Scientist: Which surface of the target does the binder cover?

Colleague: The target is a molybdenum cofactor biosynthesis protein from Actinomycetes. The minibinder covers an exposed helix, the strands and loops beside it, and a neighboring hydrophobic patch. All structures and changes in binding here come from computation, with no measurement to confirm them.

Scientist: The target sequence is MSEHTTPTPGTAQPHATDPGSAHRHAVVIVASTRAAAGQAEDTTGPVLVAWLRDRGFAVPDAVVVADGEPVRDALLAALTSHPRVIVTTGGTGLSPTDHTPEMTEPLLERRLPGLVHALAARGAESTPTAVLSRGAAGTVGRTFVVNLPGSTGGVRDGIAVLDPILDHLCGQLEGRHEH

The 66-residue starting binder is DDEEEEDDELVKRALPIVEKLLENGNGKFEIDFDDDDDEEYSPTYKRIKRLRKRLIEALKKRRRRR

The two are predicted to dock like this:
Amino acid sequence: MSEHTTPTPGTAQPHATDPGSAHRHAVVIVASTRAAAGQAEDTTGPVLVAWLRDRGFAVPDAVVVADGEPVRDALLAALTSHPRVIVTTGGTGLSPTDHTPEMTEPLLERRLPGLVHALAARGAESTPTAVLSRGAAGTVGRTFVVNLPGSTGGVRDGIAVLDPILDHLCGQLEGRHEH
Amino acid sequence: DDEEEEDDELVKRALPIVEKLLENGNGKFEIDFDDDDDEEYSPTYKRIKRLRKRLIEALKKRRRRR
Repeated sequence: MSEHTTPTPGTAQPHATDPGSAHRHAVVIVASTRAAAGQAEDTTGPVLVAWLRDRGFAVPDAVVVADGEPVRDALLAALTSHPRVIVTTGGTGLSPTDHTPEMTEPLLERRLPGLVHALAARGAESTPTAVLSRGAAGTVGRTFVVNLPGSTGGVRDGIAVLDPILDHLCGQLEGRHEH
Repeated sequence: DDEEEEDDELVKRALPIVEKLLENGNGKFEIDFDDDDDEEYSPTYKRIKRLRKRLIEALKKRRRRR
């Protein structure tokens, strides 16, 4: 007689809650002129949204806008909700339509150049041309903002860099003292 | 003057994006998320606070026109 008992996975136990995590929300902005016009599928916004939701953020479906000034308009619109995190994807290369860093950088009050370097280094492990990405990262008030590349590989590499530090970063913005 | 005119143009461009976020948020996006301003002052944050107030007014105005 063989035993056929298979353990049923229980409901995942919540981790110990940090005081600010229950109030966190995020906005994902996709910069793609083709996707905004319905001429291409948005393949990166859903990945970012799912990741942030899995980390406990309240996150609407990604907003898709054309490259250029619509990115700045979307960043400002997102900021009206006081999000903890804004992630953009797309518009970070050297194409004539790639303006996401130029739309983001004037809003940043503090910059995170070490994070930008870490993103570039991780991207280079996947493809050498990742070092050509011009994305910015920094803060506006208590909001973290980061530009990621528009490819699915670039987004996955960005998540790999961000995921281990995200809770600590948000905690510092919320005024927690951690070492 | 020039600052007020820039804010009016920004509201016109941002309003459709806010409407989409409200529609797509399924309750996860609200522009009235923080009625009290307890954030640290910054020039960008001060502009965002004004933009938020103007967007709320514009949304109410659109509903009355319907």

How do they meet?

Colleague: The binder's first helix lies along target Asp73, Leu76, Ala77 and Val63. A connecting loop places binder Phe29 against target Val27 and Pro60, and the second helix reaches target Thr80, His82 and Val140. Each trial is compared with the working design, the best so far.

Scientist: What happens with N24Q/E39Q/L55R?

Colleague: It scores below the starting design. In the first helix, binder Gln24 keeps asparagine's contact with target Asp61 and adds a hydrogen bond to its backbone. In the second, Arg55 hydrogen-bonds to target Thr80, which leucine only grazed. Loop residue 39 loses a faint contact with target His82. The new bonds would seem helpful, so the contacts leave the decline unexplained.

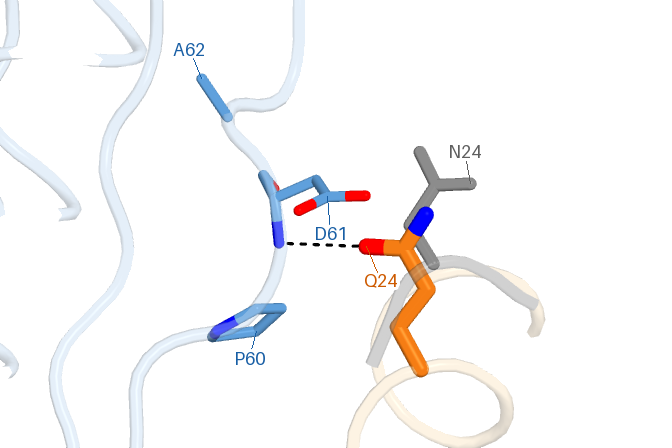
N24Q near target Pro60, Asp61 and Ala62, with the old side chain gray, the new one orange and target residues blue. The close-ups each come from a single predicted structure, whose polar contacts are dashed; some don't hold up in repeat predictions, and the text doesn't count them.

Scientist: And L10Y/R13M/L21A?

Colleague: This is a far poorer predicted binder, with no reliable placement on the target. All of these sit in the first helix, where binder Leu10 met target Leu76, Arg13 formed a salt bridge with target Asp73, and Leu21 covered target Val63. Methionine cannot make that bridge, alanine has little reach and tyrosine adds bulk. Any of them could contribute.

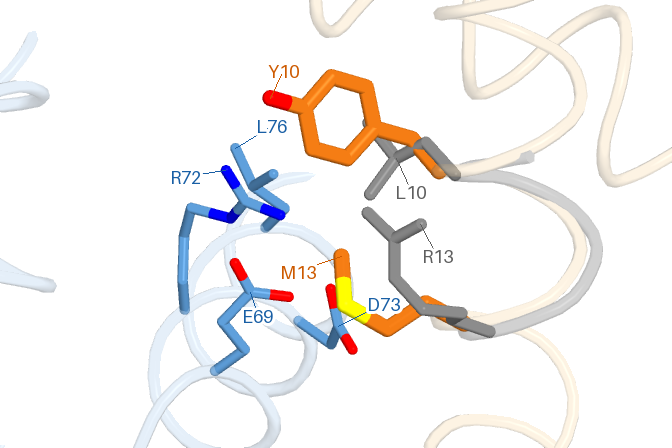
L10Y and R13M laid onto the earlier design's pose, near target Arg72, Asp73 and Leu76.

Scientist: How does L10G/I17H/N24G fare?

Colleague: It scores below the working design. Binder Gly10 loses target Leu76, and Gly24 only skims the region around target Asp61. His17 keeps isoleucine's contacts with target Asp73, Ala74 and Ala77, but brings a polar ring to a largely nonpolar spot. Glycine also tends to destabilize helices, so both packing and helix stability may suffer.

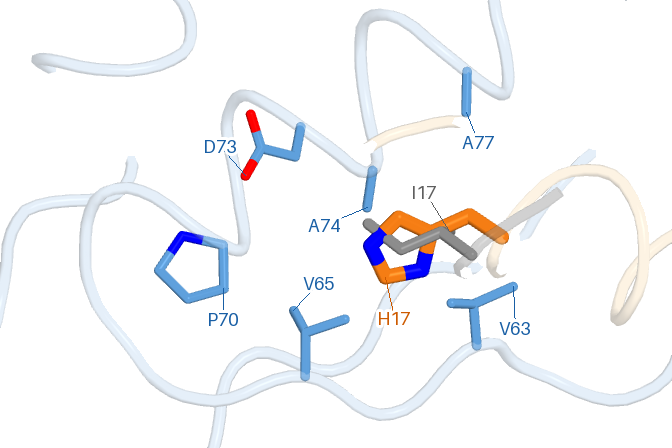
I17H beside target Asp73, Ala74 and Ala77.

Scientist: What about A14S/I17N?

Colleague: That pair scores far below the working design, and its docking is uncertain. Binder Ala14 lay at the edge of contact with target Asp73 and Ala77, while Ile17 rested against them and Ala74. Small polar side chains probably suit this face poorly, since the target's alanines offer no side-chain hydrogen bonds in return.

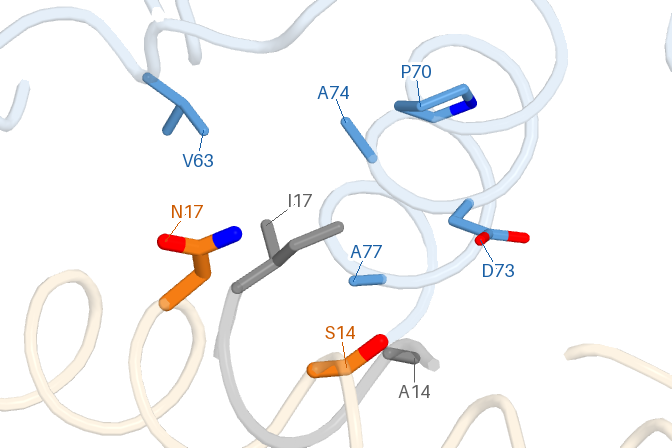
I17N and A14S near target Asp73, Ala74 and Ala77.

Scientist: What does L10Y/L21Y/F29D do?

Colleague: It makes a much poorer predicted binder, without a trustworthy pose. Tyrosines replace the leucines that met target Leu76 and Val63, and a charge replaces binder Phe29, which covered target Val27, Pro60 and Ser81. Burying aspartate there would plausibly be costly. L10Y also appeared in an earlier variant that lost its pose, but it is never isolated.

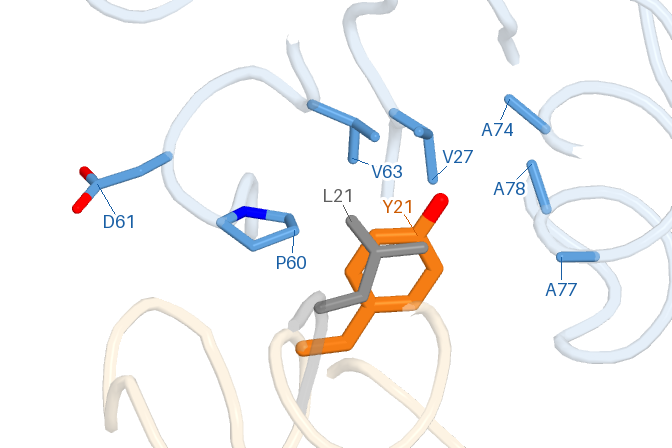
L21Y among target Val27, Val63, Ala77 and Ala78.

Scientist: How about K28D/E30D?

Colleague: It scores about level, so the working design stays. These binder loop positions give up contact with target Ala58 and a marginal one with Ser81. The binder shifts, its Glu6 gains a salt bridge with target Arg72, and its Phe29 trades target Pro60 for Thr80. Either the old contacts matter little or the new ones compensate.

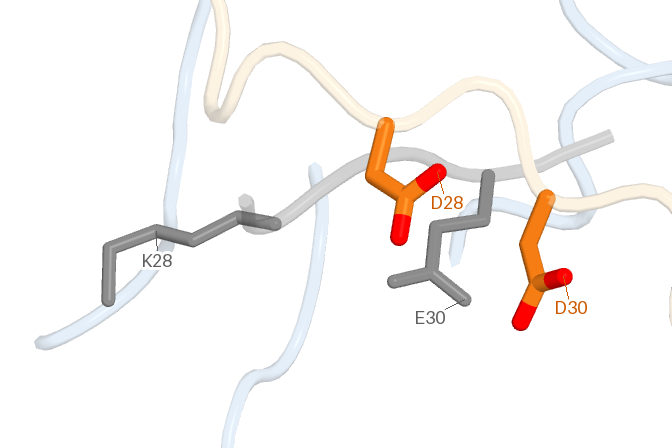
K28D and E30D, with the old binder laid onto the new pose and no target residue close enough to draw.

Scientist: Where does N24I/R52Q land?

Colleague: It scores below the working design. Binder Ile24 leaves target Asp61 for Ala58, Val59 and Pro60. In the second helix, Gln52 keeps arginine's links to target Thr80 and His82 and adds a hydrogen bond to the Thr80 backbone. The pose moves, however, separating binder Leu21 from target Val63 and binder Phe29 from target Pro60. That disturbed packing may outweigh the gains.

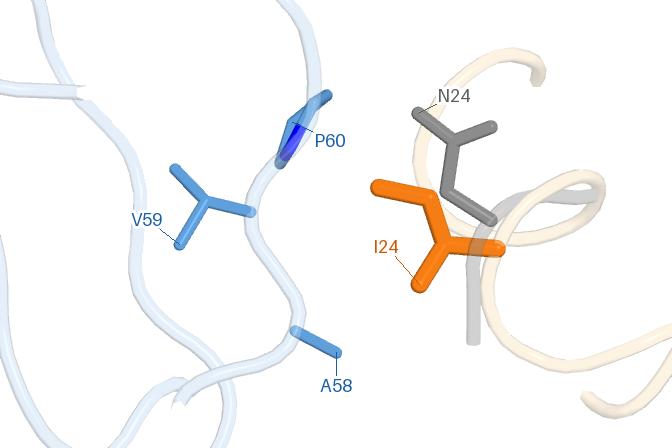
N24I near target Ala58, Val59 and Pro60, with the old binder laid onto the new pose.

Scientist: And with A14K/K20M?

Colleague: The result is a poorer predicted binder. Binder Lys14 reaches target Leu76 and forms a salt bridge with Asp73, while Met20 firms up a faint contact with target Val63. But binder Leu10 loses target Leu76. Perhaps lysine competes for that surface, and its charge adds little where binder Arg13 already pairs with target Asp73.

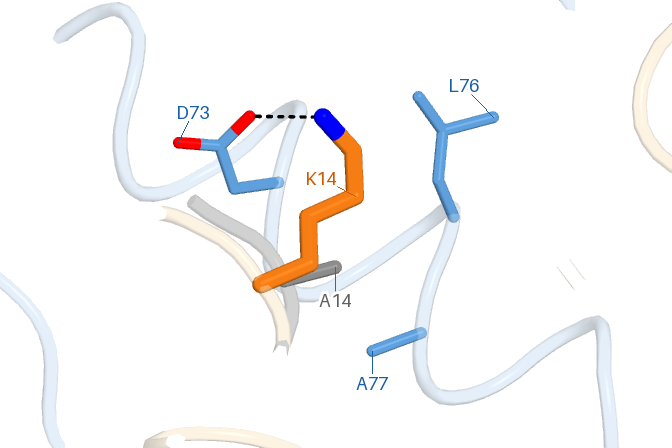
A14K beside target Asp73, Leu76 and Ala77.

Scientist: What comes of L10I/L21F/I48L?

Colleague: It scores much the same and is not kept. Binder Phe21 extends beyond target Val63 to Val27, Ala77 and Ala78, so an aromatic ring can fit here. Meanwhile, binder residue 10 moves from target Leu76 to Arg72, and residue 48 from target Leu79 and Thr80 to Leu107 and Val140. These hydrophobic swaps seem to redistribute contact without net benefit.

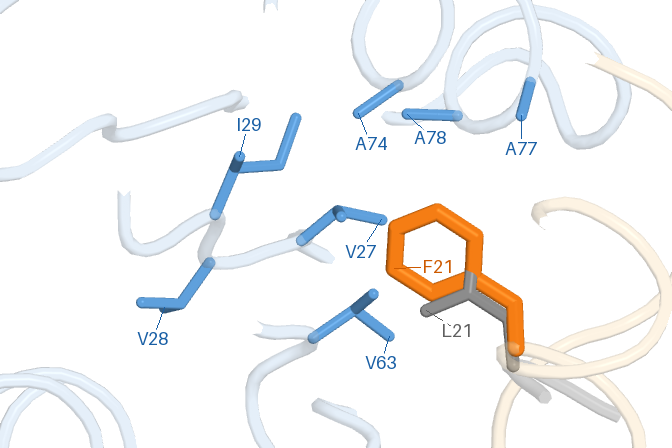
L21F among target Val27, Val63, Ala77 and Ala78.

Scientist: What is the outcome for A14L/F33L?

Colleague: It scores above the working design and replaces it. Binder Leu14 settles against target Asp73 and Leu76, where alanine made only glancing contact with the helix. Unlike lysine, it adds no charge, and binder Leu10 keeps its hold. Loop residue 33 has no lasting target contact before or after. Leu14 is thus the likelier contributor, although F33L could act through the loop, where binder Asp32 now meets target Ser81.

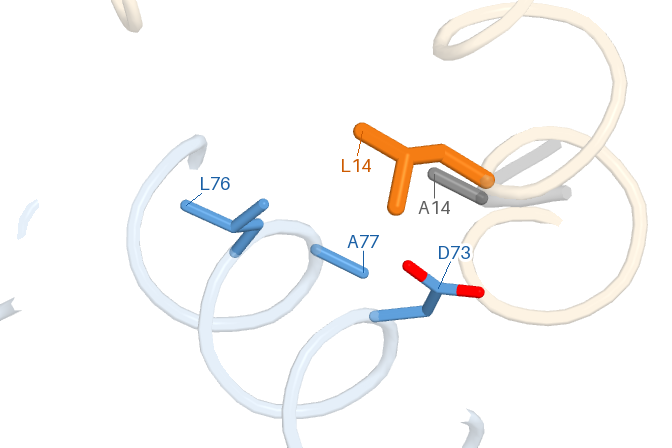
A14L beside target Asp73, Leu76 and Ala77.

Scientist: With those carried forward, what about G25Y/I31S?

Colleague: The variant scores about even and is set aside. At the end of the first helix, binder Tyr25 reaches target His25, Ala58 and Pro60, where glycine offered almost nothing. Loop residue Ser31 loses isoleucine's contact with target Thr80. The pose also shifts, and binder Asn24 loses the hydrogen bonds it makes to the target Asp61 backbone in the working design. Gains and losses may cancel.

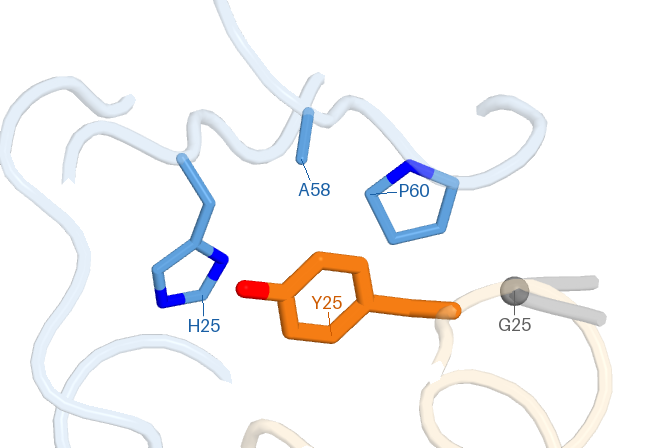
G25Y near target His25, Ala58 and Pro60.

Scientist: How does R13Y/D32T compare?

Colleague: It is a poorer predicted binder. Binder Tyr13 only brushes target Asp73, so the salt bridge is gone. In the loop, Asp32 made hydrogen bonds with target His82 and the Thr80 backbone, and Thr32 keeps neither. Binder Asn24 also loses its bonds to target Asp61. Losing these polar links together is a plausible cause.

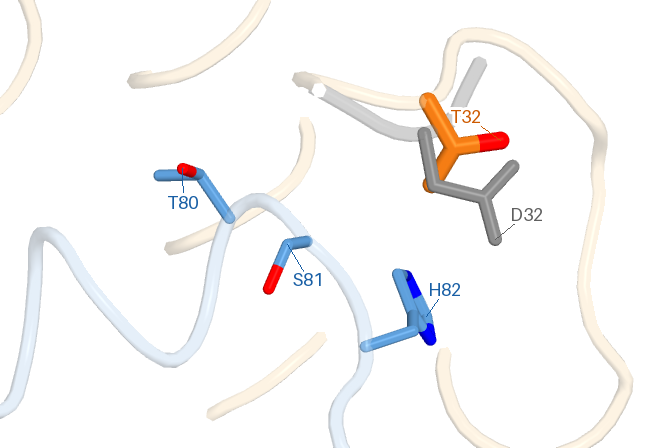
D32T near target Thr80, Ser81 and His82.

Scientist: And L21M/K28Q?

Colleague: It scores on a par with the working design, which stays. Binder Met21 adds target Val27 and Ala78 to leucine's Val63 and Ala77. Gln28 removes a positive charge near target Arg53 but gives up most of lysine's contact with Ala58 and Val59. Binder Asn24 and Asp32 lose hydrogen bonds to the target backbone, possibly offsetting the wider packing.

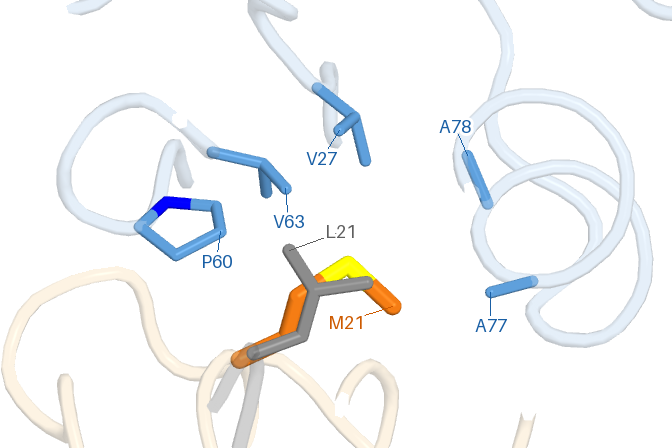
L21M among target Val27, Val63, Ala77 and Ala78.

Scientist: What does E39Y/P43N give?

Colleague: It is neither a better nor a poorer predicted binder, and is not adopted. Binder residue 39 loses target His82, and residue 43, at the start of the second helix, loses slight contact with target Glu109. Neither new side chain engages the target steadily, which suggests these positions are peripheral.

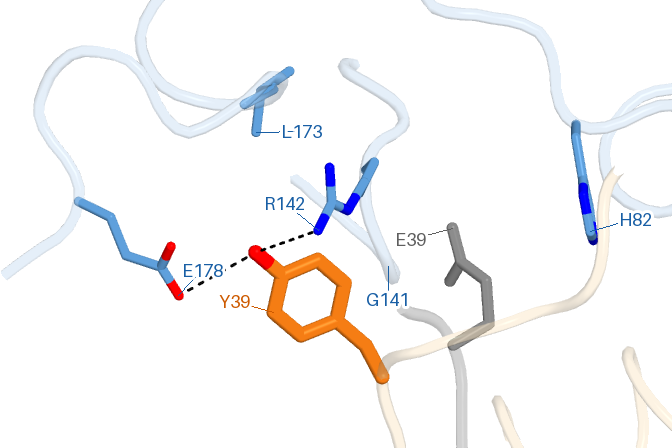
E39Y near target His82, Gly141 and Arg142.

Scientist: How does D34P/T44L/Y45M turn out?

Colleague: It is a better predicted binder and becomes the working design. In the second helix, binder Leu44 meets target Leu107, replacing threonine's contact with Val140 and a backbone hydrogen bond to Glu109. Met45 keeps target Val140 and Gly141 but gives up tyrosine's contacts with Leu79 and His82 and its hydrogen bond to Thr143. Pro34 loses a faint contact with target His82 and may stiffen the loop. Nonpolar side chains may fit this patch better, though no single substitution can take the credit.

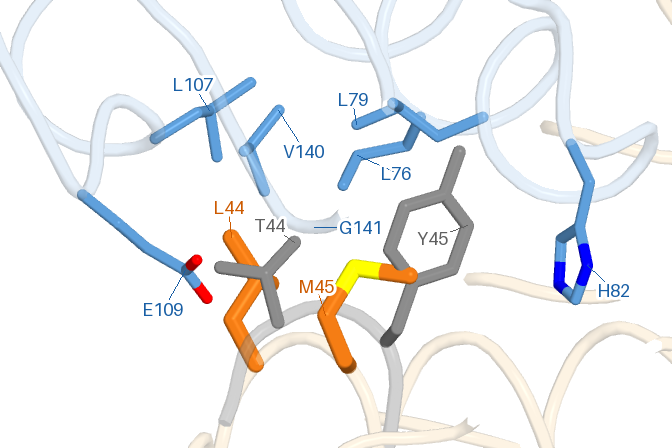
Y45M and T44L near target Leu107, Glu109, Val140 and Gly141.

Scientist: Which design is best overall?

Colleague: The one carrying A14L/F33L/D34P/T44L/Y45M. It scores far above the start, and its interface is predicted with confidence.

Its sequence is DDEEEEDDELVKRLLPIVEKLLENGNGKFEIDLPDDDDEEYSPLMKRIKRLRKRLIEALKKRRRRR

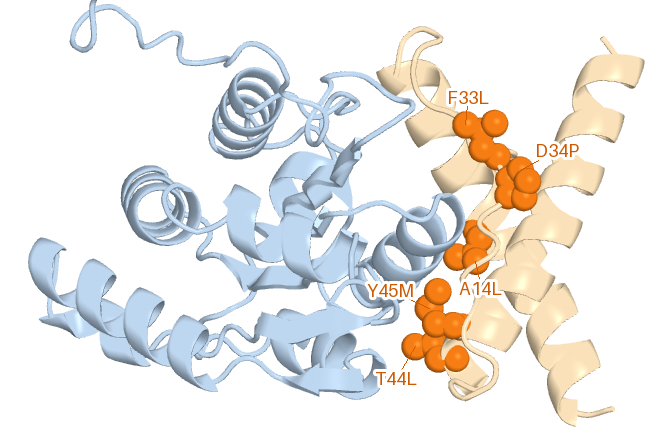
The whole final complex, with the target pale blue, the binder pale orange and side chains that differ from the start as orange spheres.

Scientist: What does this target want from a binder?

Colleague: The predictions favor a hydrophobic face on the first helix, with binder Leu10, Leu14, Ile17 and Val18 along target Asp73 through Ala77. Position 21 suits a sizable nonpolar side chain near target Val63, whether leucine, methionine or phenylalanine. At the edges, binder Arg13 pairs with target Asp73, and Asn24 bonds to the backbone of target Asp61 and Ala62. Binder Phe29 covers target Val27 and Pro60.

On the second helix, they favor nonpolar Leu44, Met45 and Ile48 against target Leu107, Val140 and Leu79, with binder Arg52 hydrogen-bonding to target His82.

Because substitutions come in groups, the cautions are inferences. Avoid polar or charged side chains at binder positions 14, 17 and 29, glycine or tyrosine at 10, and replacing Arg13 or Asn24. An extra hydrogen bond or salt bridge does not by itself ensure better predicted binding.